Shaping a minibinder for a Geoglobus UPF0033 protein

The binder covers a patch of the UPF0033 domain-containing protein from Geoglobus where a helix lies beside β-strands. The helix presents isoleucine, tyrosine, proline, valine and serine, while the strands mix nonpolar and charged side chains.

Target sequence: MRVIDLRGQKCMNHILKLEKEFRDAGEVFAAITDDESAIYDIPVWASSKGIEILEIRREGGLLKFLMRK

Starting binder, 88 residues: GKIKKKVFERIFKRFKNLFDKFLDKLEERAGDDEEARKEVESLRNEKQKIIKLYERAVEENDEEEFEEVLELMKRLWRKILRVYFRLQ

Backbone model:
């Protein structure tokens, strides 16, 4: 499973990186981020793409979004 | 500037879909736990209140109410996630 690493990215930059990389990811993929604002941004982005969020995990200061195209 | 009606409606629709999906997930996680089930019901009631405020804001095309509804949606989303992480 591909894990898209968004650490160090903020605001629109993590969405831009998701947009660039999710197309080459498999049907099921993940994104990790250290930016708490992602709890708003990534779900909104995923909804706009028809991507289902399967699970959200909070692990050691990181948010991990498990998604399916 | 302030959020325009078309953008507001698009954001609301995305949040509503998100609320619906995660409230269903919460209900599954709650199972037979009566306290958790009451908590999920309270979140569903809050969603319904926000939907009514959304409908009024759109009908009146009141940009200040758009912002108010957006804040309420963000607060509800935080509450949903707080329960989601607590129930696993």
């Amino acid at each position: 499973m591909r894990v898209i690493d968004l650490r160090g990215q903020k605001c629109m930059n993590h969405i831009l990186k998701l947009e660039k990389e999710f197309r080459d990811a498999g049907e099921v993929f993940a994104a990790i981020t250290d930016d708490e604002s992602a709890i708003y941004d990534i779900p909104v982005w995923a909804s706009s793409k028809g991507i289902e969020i399967l699970e959200i995990r909070r692990e050691g200061g990181l948010l991990k979004f498990l998604m399916r195209k | 500037g302030k959020i325009k009606k078309k953008v507001f409606e698009r954001i609301f629709k995305r949040f509503k879909n998100l609320f619906d999906k995660f409230l269903d997930k919460l209900e599954e996680r709650a199972g037979d736990d009566e306290e958790a089930r009451k908590e999920v019901e309270s979140l569903r009631n809050e969603k319904q209140k926000i939907i009514k405020l959304y409908e009024r804001a759109v009908e009146e095309n009141d940009e200040e109410e758009f912002e108010e509804v957006l804040e309420l949606m963000k607060r509800l989303w935080r509450k949903i996630l707080r329960v989601y992480f607590r129930l696993q």

The binder meets this patch with its first and third helices. Each round edits the template, meaning the best design so far. Every structure and every effect on binding described here is a computer prediction, not a measurement.

1. What does L18Q/R29K do, given that binder Leu18 rests on target Pro43 and binder Arg29 has no steady target contact? Predicted binding is weaker, and the template stays. The variant has no reliable pose, but a polar amide may be a poor replacement for leucine against the nonpolar proline ring.

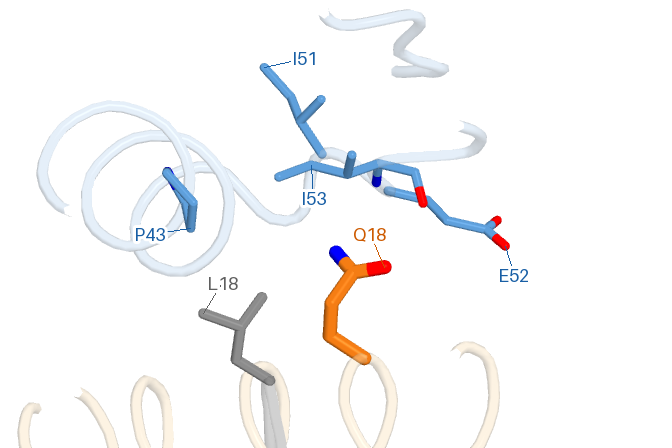
L18Q near target Pro43, Glu52 and Ile53, with the old side chain gray, the new one orange and target residues blue. Throughout, dashed lines are the polar contacts of just the one model drawn; the text goes by what most predictions agree on, which may be fewer bonds.

2. How does E60A/K74R fare, with binder Glu60 off the interface in helix 2 and binder Lys74 against target Tyr40? The pair strengthens predicted binding and joins the template. Arg74 still lies against the tyrosine, and Ala60 makes no steady contact. Arginine's flat guanidinium group may suit the aromatic ring, though either edit could be responsible.

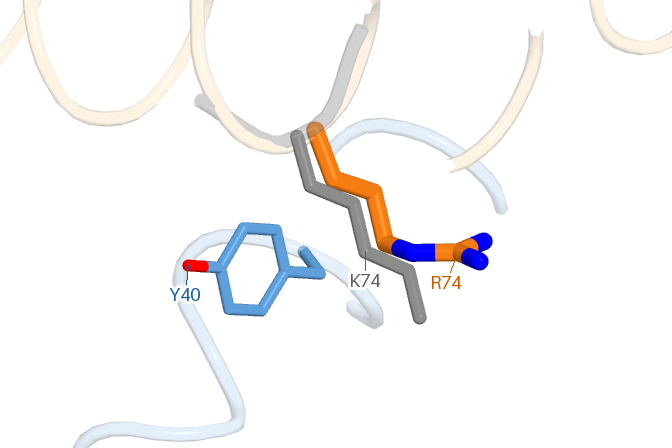
K74R beside target Tyr40.

3. What follows from R14N/F85I, where binder Arg14 touches target Ser47 and Ser48, and binder Phe85 covers target Ile56, Arg57, Arg58 and Leu63? Predicted binding is far weaker, so both edits are dropped. No dependable pose emerges. Both replacements are smaller and may leave parts of the target's helix and strands uncovered.

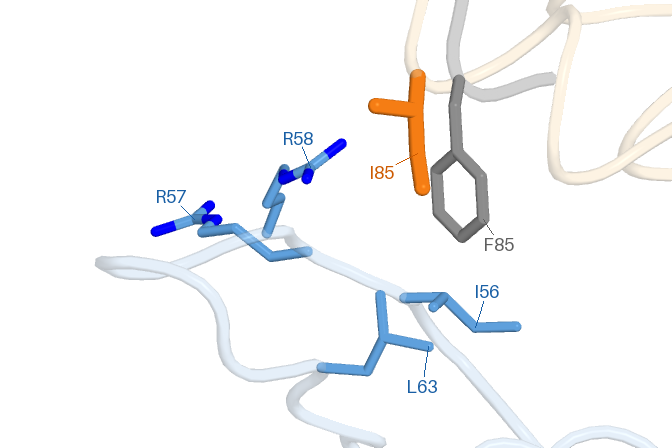
F85I with target Ile56, Arg57, Arg58 and Leu63.

4. What about K21L/F85Y, when binder Lys21 only grazes target Glu52 and binder Phe85 sits on that same strand patch? The template stands, as predicted binding is much weaker. The variant cannot be placed with confidence. Tyrosine's added hydroxyl may fit the patch poorly, or losing a positive charge near the glutamate may matter.

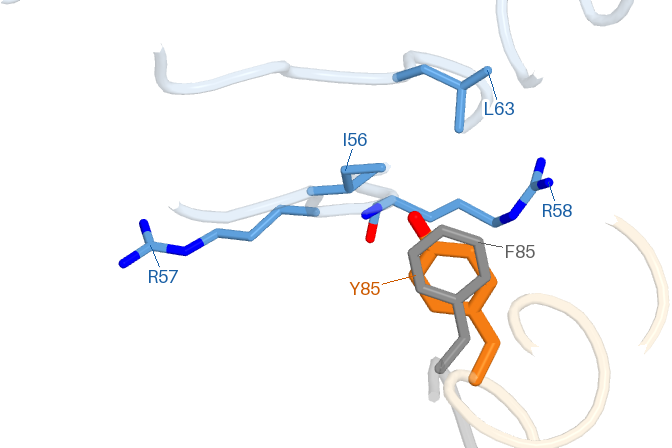
F85Y with target Ile56, Arg57, Arg58 and Leu63.

5. Binder Phe15 and Leu18 lie against target Val44 and Pro43, respectively, so what does F15M/L18Q bring? It brings weaker predicted binding and is set aside. Met15 keeps the valine contact, while Gln18 trades the proline for a hydrogen bond to the backbone of target Ile53. Other contacts appear at target Val44, Ser48 and Gly50, but binder Lys25 loses its hydrogen bond to the backbone of target Leu54. The gains apparently fail to repay the losses.

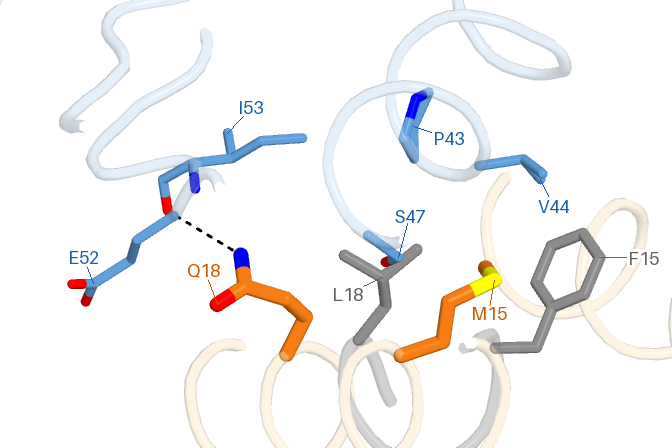
F15M/L18Q near target Pro43, Val44 and Ile53.

6. What happens with I11L/L18I, where binder Ile11 has no steady partner and binder Leu18 touches target Pro43? Predicted binding is stronger, and both edits carry forward. Ile18 stays on the proline, and Leu11 just reaches target Val44. These swaps change shape while keeping nonpolar character, so a closer fit to the target helix is plausible, though neither is tested alone.

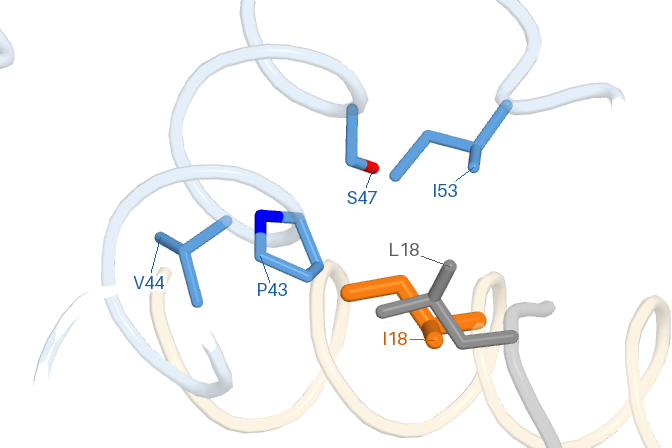
L18I among target Pro43, Val44, Ser47 and Ile53.

7. How does the design respond to R14T/F85D, replacing binder Arg14 on target Ser47 and Ser48 and binder Phe85 on target Ile56, Arg57 and Arg58? Its predicted binding is far weaker, and the edits are discarded. There is no trustworthy pose. Aspartate might seem a natural partner for the arginines, but their long hydrocarbon stems may favor a ring. The threonine could also contribute.

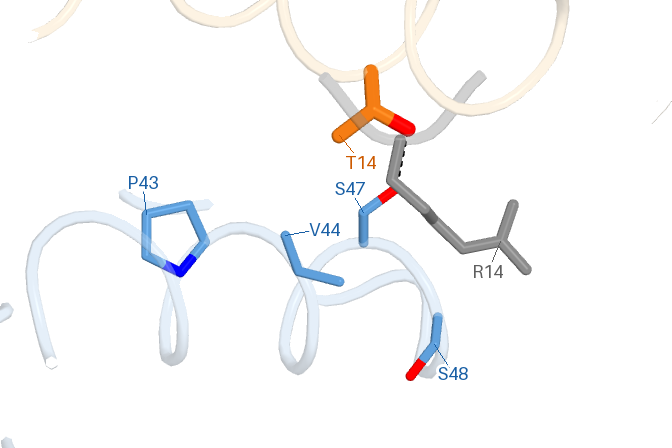
R14T near target Val44, Ser47 and Ser48.

8. What comes of I18R/L81S, with binder Ile18 on target Pro43 and binder Leu81 on target Ile39? Much weaker predicted binding leaves the template unchanged. The pose is uncertain, but putting charged and polar groups at these sites probably removes nonpolar packing from both contacting helices at once.

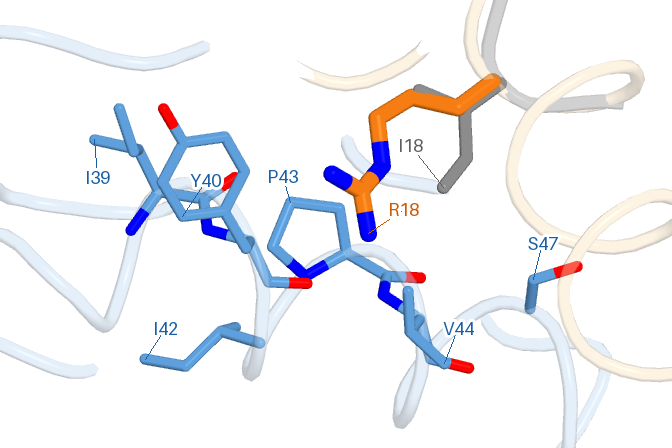
I18R, with the variant laid onto the earlier design's pose, near target Ile39, Tyr40, Pro43 and Val44.

9. Binder Lys2 sits in a loop with no steady target contact, while binder Phe22 meets target Ile53 and Ile56, so what does K2N/F22M do? It weakens predicted binding and is not kept. Asn2 remains off the interface, Met22 only brushes target Ile56, and binder Lys25 loses its hydrogen bond to target Leu54. Flexible methionine probably supports helix 1 against the strands less well than a broad ring.

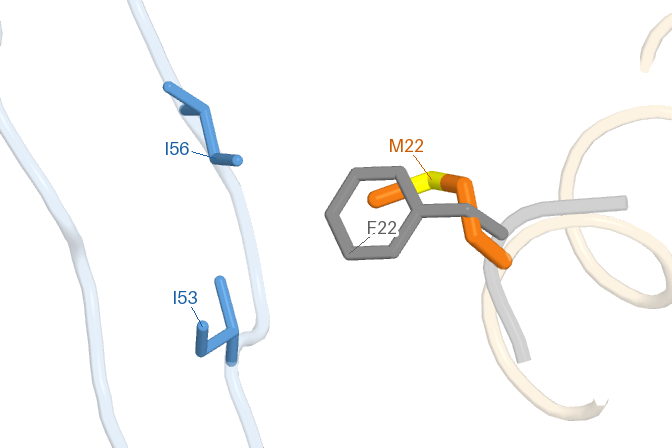
F22M beside target Ile53 and Ile56.

10. What is the effect of L11R/I18L, where binder Leu11 skims target Val44 and binder Ile18 rests on target Pro43? Predicted binding becomes far weaker, and the template holds. Leu18 still contacts the proline, but Arg11 finds no steady partner. Since earlier templates also carry Leu18, suspicion falls on the new charge near a nonpolar surface, although the two effects are not separated.

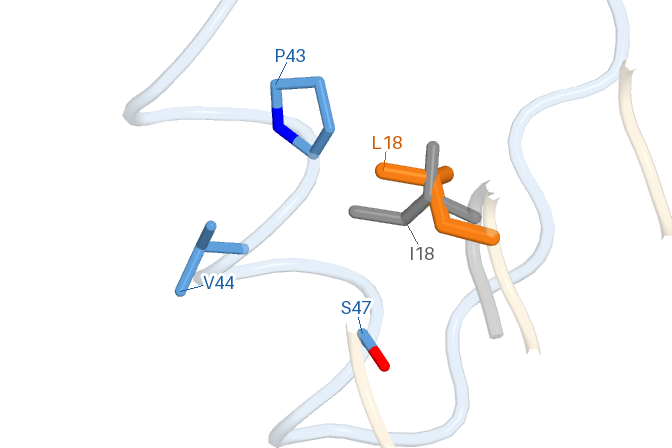
I18L with target Pro43, Val44 and Ser47.

11. How does W77L/F85M fare, when binder Trp77 touches target Tyr40, Pro43 and Ile56 and hydrogen-bonds to the target's Ile39 backbone, and binder Phe85 covers target Ile56 through Arg58? The pair is rejected, with much weaker predicted binding. No reliable pose is found. Leucine cannot donate tryptophan's side-chain hydrogen bond, and removing both rings likely costs considerable packing.

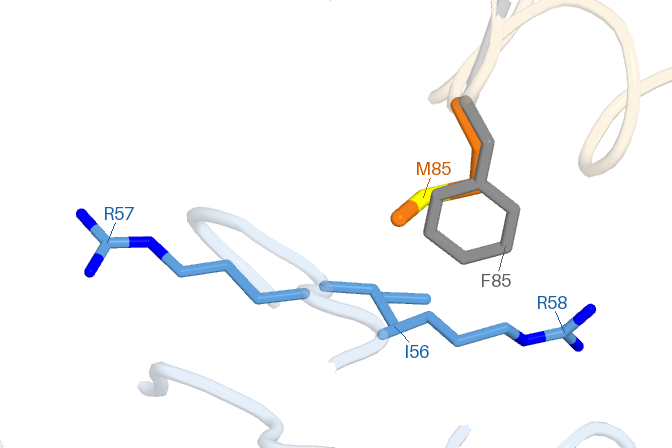
F85M, with the variant laid onto the earlier design's pose, beside target Ile56, Arg57 and Arg58.

12. What does R14L/R82E change, given binder Arg14 on target Ser47 and Ser48 and binder Arg82 without a steady contact? Predicted binding is stronger, making this the new template. Leu14 keeps both serine contacts and adds target Val44, while its backbone hydrogen-bonds to target Ser47. Leucine plausibly extends the nonpolar face of helix 1. Glu82 stays off the interface but could act through overall charge or helix stability.

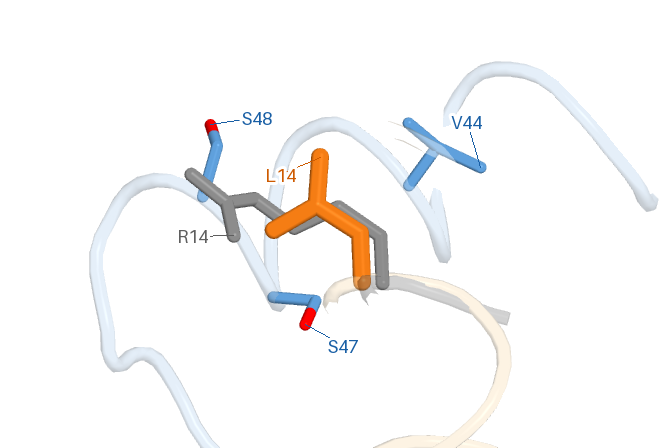
R14L against target Val44, Ser47 and Ser48.

13. Binder Leu14 and Ile18 now cover target Pro43, Val44, Ser47 and Ser48 between them, so what follows from L14G/I18T? Far weaker predicted binding follows, and neither edit is retained. Gly14 scarcely reaches target Ser47, Thr18 has no steady contact, and binder Asn17 loses its hydrogen bond to that serine. A new salt bridge from binder Lys21 to target Glu52 seemingly cannot offset the missing packing, and glycine may also loosen the helix.

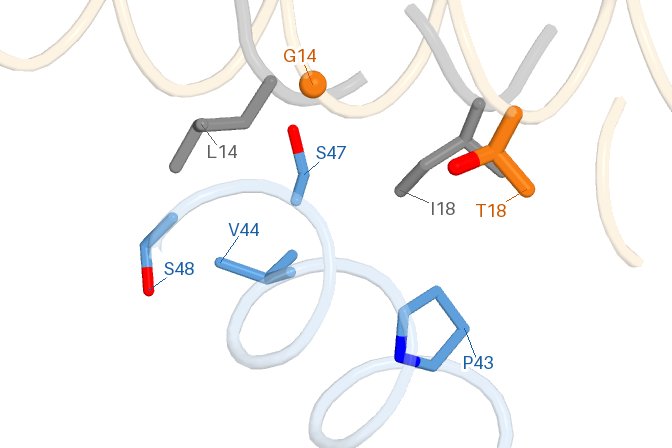
L14G/I18T facing target Pro43, Val44, Ser47 and Ser48.

14. What about K25Y/Q88F, where binder Lys25 and Gln88 hydrogen-bond to the target backbone at Leu54 and Ile56, respectively? Predicted binding is much weaker, so the template remains. The variant's placement is unresolved. Exposed strand backbone offers polar partners, which these bulky aromatic replacements may be unable to satisfy.

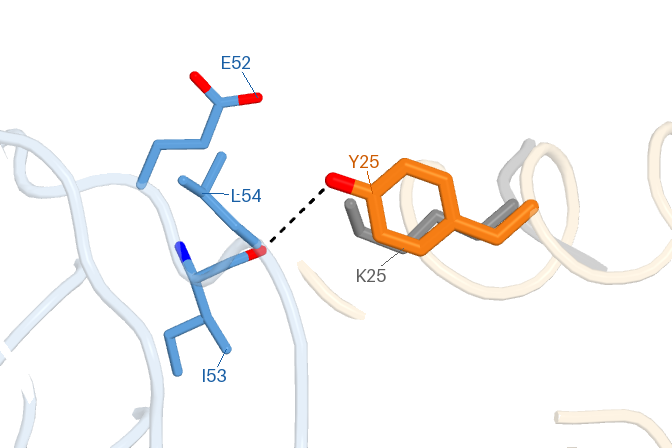
K25Y near target Glu52, Ile53 and Leu54.

15. What results from F22Y/R74H, with binder Phe22 on target Ile53 and Ile56 and binder Arg74 on target Tyr40? The edits make predicted binding far weaker and are dropped. With no dependable pose, the cause is open. A hydroxyl may be costly to bury between isoleucines, and the shorter histidine may miss the target's tyrosine.

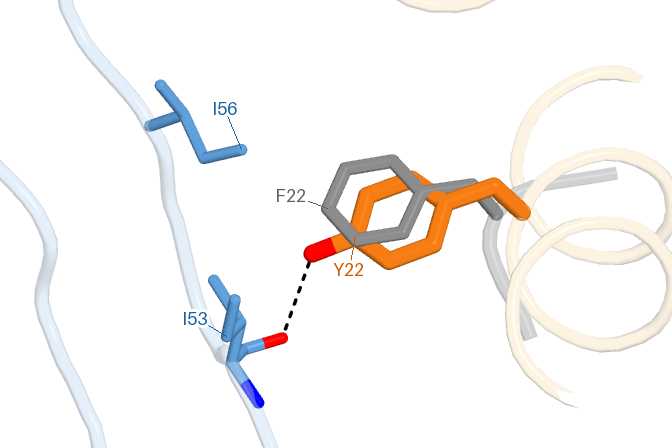
F22Y beside target Ile53 and Ile56.

16. How does L11I/L14F turn out, when binder Leu11 grazes target Val44 and binder Leu14 contacts target Val44, Ser47 and Ser48? Predicted binding is weaker, and the template is kept. Ile11 makes only glancing contact, while Phe14 spreads over target Pro43, Ala46, Ser47, Ile51 and Ile53. Contacts also form elsewhere, but binder positions 14 and 17 lose their hydrogen bonds to target Ser47, and binder Ile18 leaves target Val44 and Ser47. The larger ring may gain its reach by displacing its neighbors.

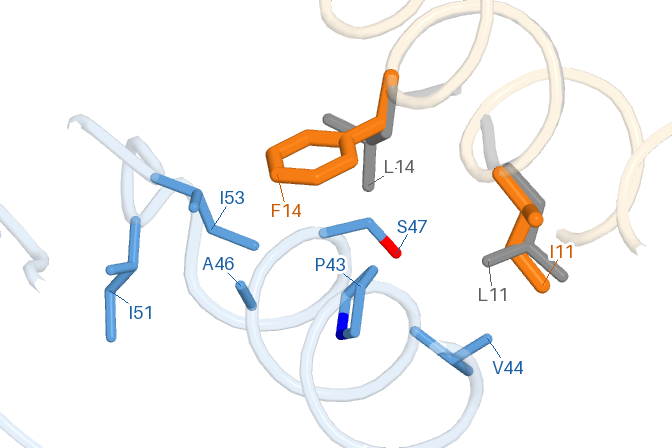
L11I/L14F, with the old binder laid onto the new pose, near target Pro43, Val44, Ser47 and Ile53.

17. What does L26A/L72R do, when neither binder leucine has a steady target contact? It gives stronger predicted binding and is adopted. Neither new residue engages the target. Binder Leu14 gains target Pro43 but loses target Ser48 and the hydrogen bond to Ser47, and binder Phe15 leaves target Val44. Binder Lys21 gains a salt bridge to target Glu52 and a hydrogen bond to the target's Ile53 backbone. The helices may settle differently, but the contacts do not clearly explain the result.

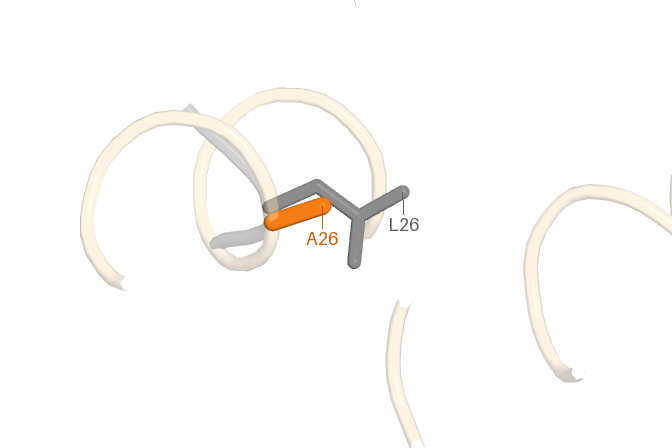
L26A, with the old binder laid onto the new pose and no target residue close enough to draw.

The design from round 17 is the best overall, with far stronger predicted binding than the start and a confidently modelled interface. It carries I11L/R14L/L18I/L26A/E60A/L72R/K74R/R82E.

Final binder: GKIKKKVFERLFKLFKNIFDKFLDKAEERAGDDEEARKEVESLRNEKQKIIKLYERAVEANDEEEFEEVLERMRRLWRKILEVYFRLQ

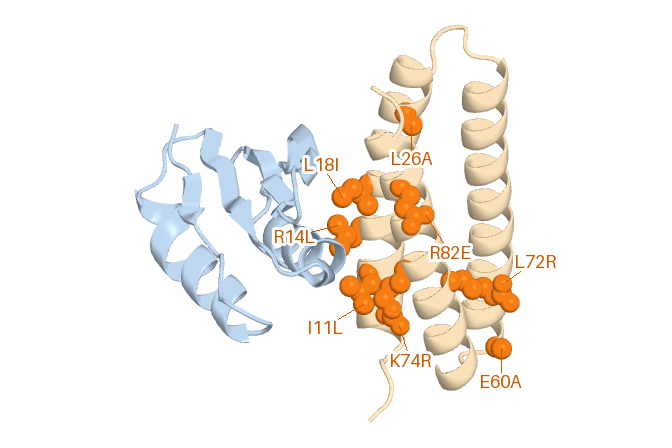
The final complex, with the target pale blue, the binder pale orange and side chains that differ from the start as orange spheres.

Against the target helix, the predictions favor medium-sized nonpolar side chains: binder Leu14 and Ile18 around target Pro43, Val44 and Ser47, and binder Leu81 on target Ile39. Binder Trp77 spans helix and strand while hydrogen-bonding to the target's Ile39 backbone, and binder Arg74 and Arg78 engage target Tyr40.

Along the strands, they favor phenylalanine at binder positions 22 and 85, both touching target Ile56. Polar partners complete this edge: binder Lys21 and Lys25 reach the target backbone and pair with target Glu52 and Glu55, and binder Tyr84 hydrogen-bonds to the latter.

The predictions disfavor designs with small or aromatic residues at binder position 14, polar ones at 18 or 81, arginine at 11, aromatics at 25 and 88, or replacements for the rings at 22, 77 and 85. Because every round changes two residues, these individual preferences remain inferences.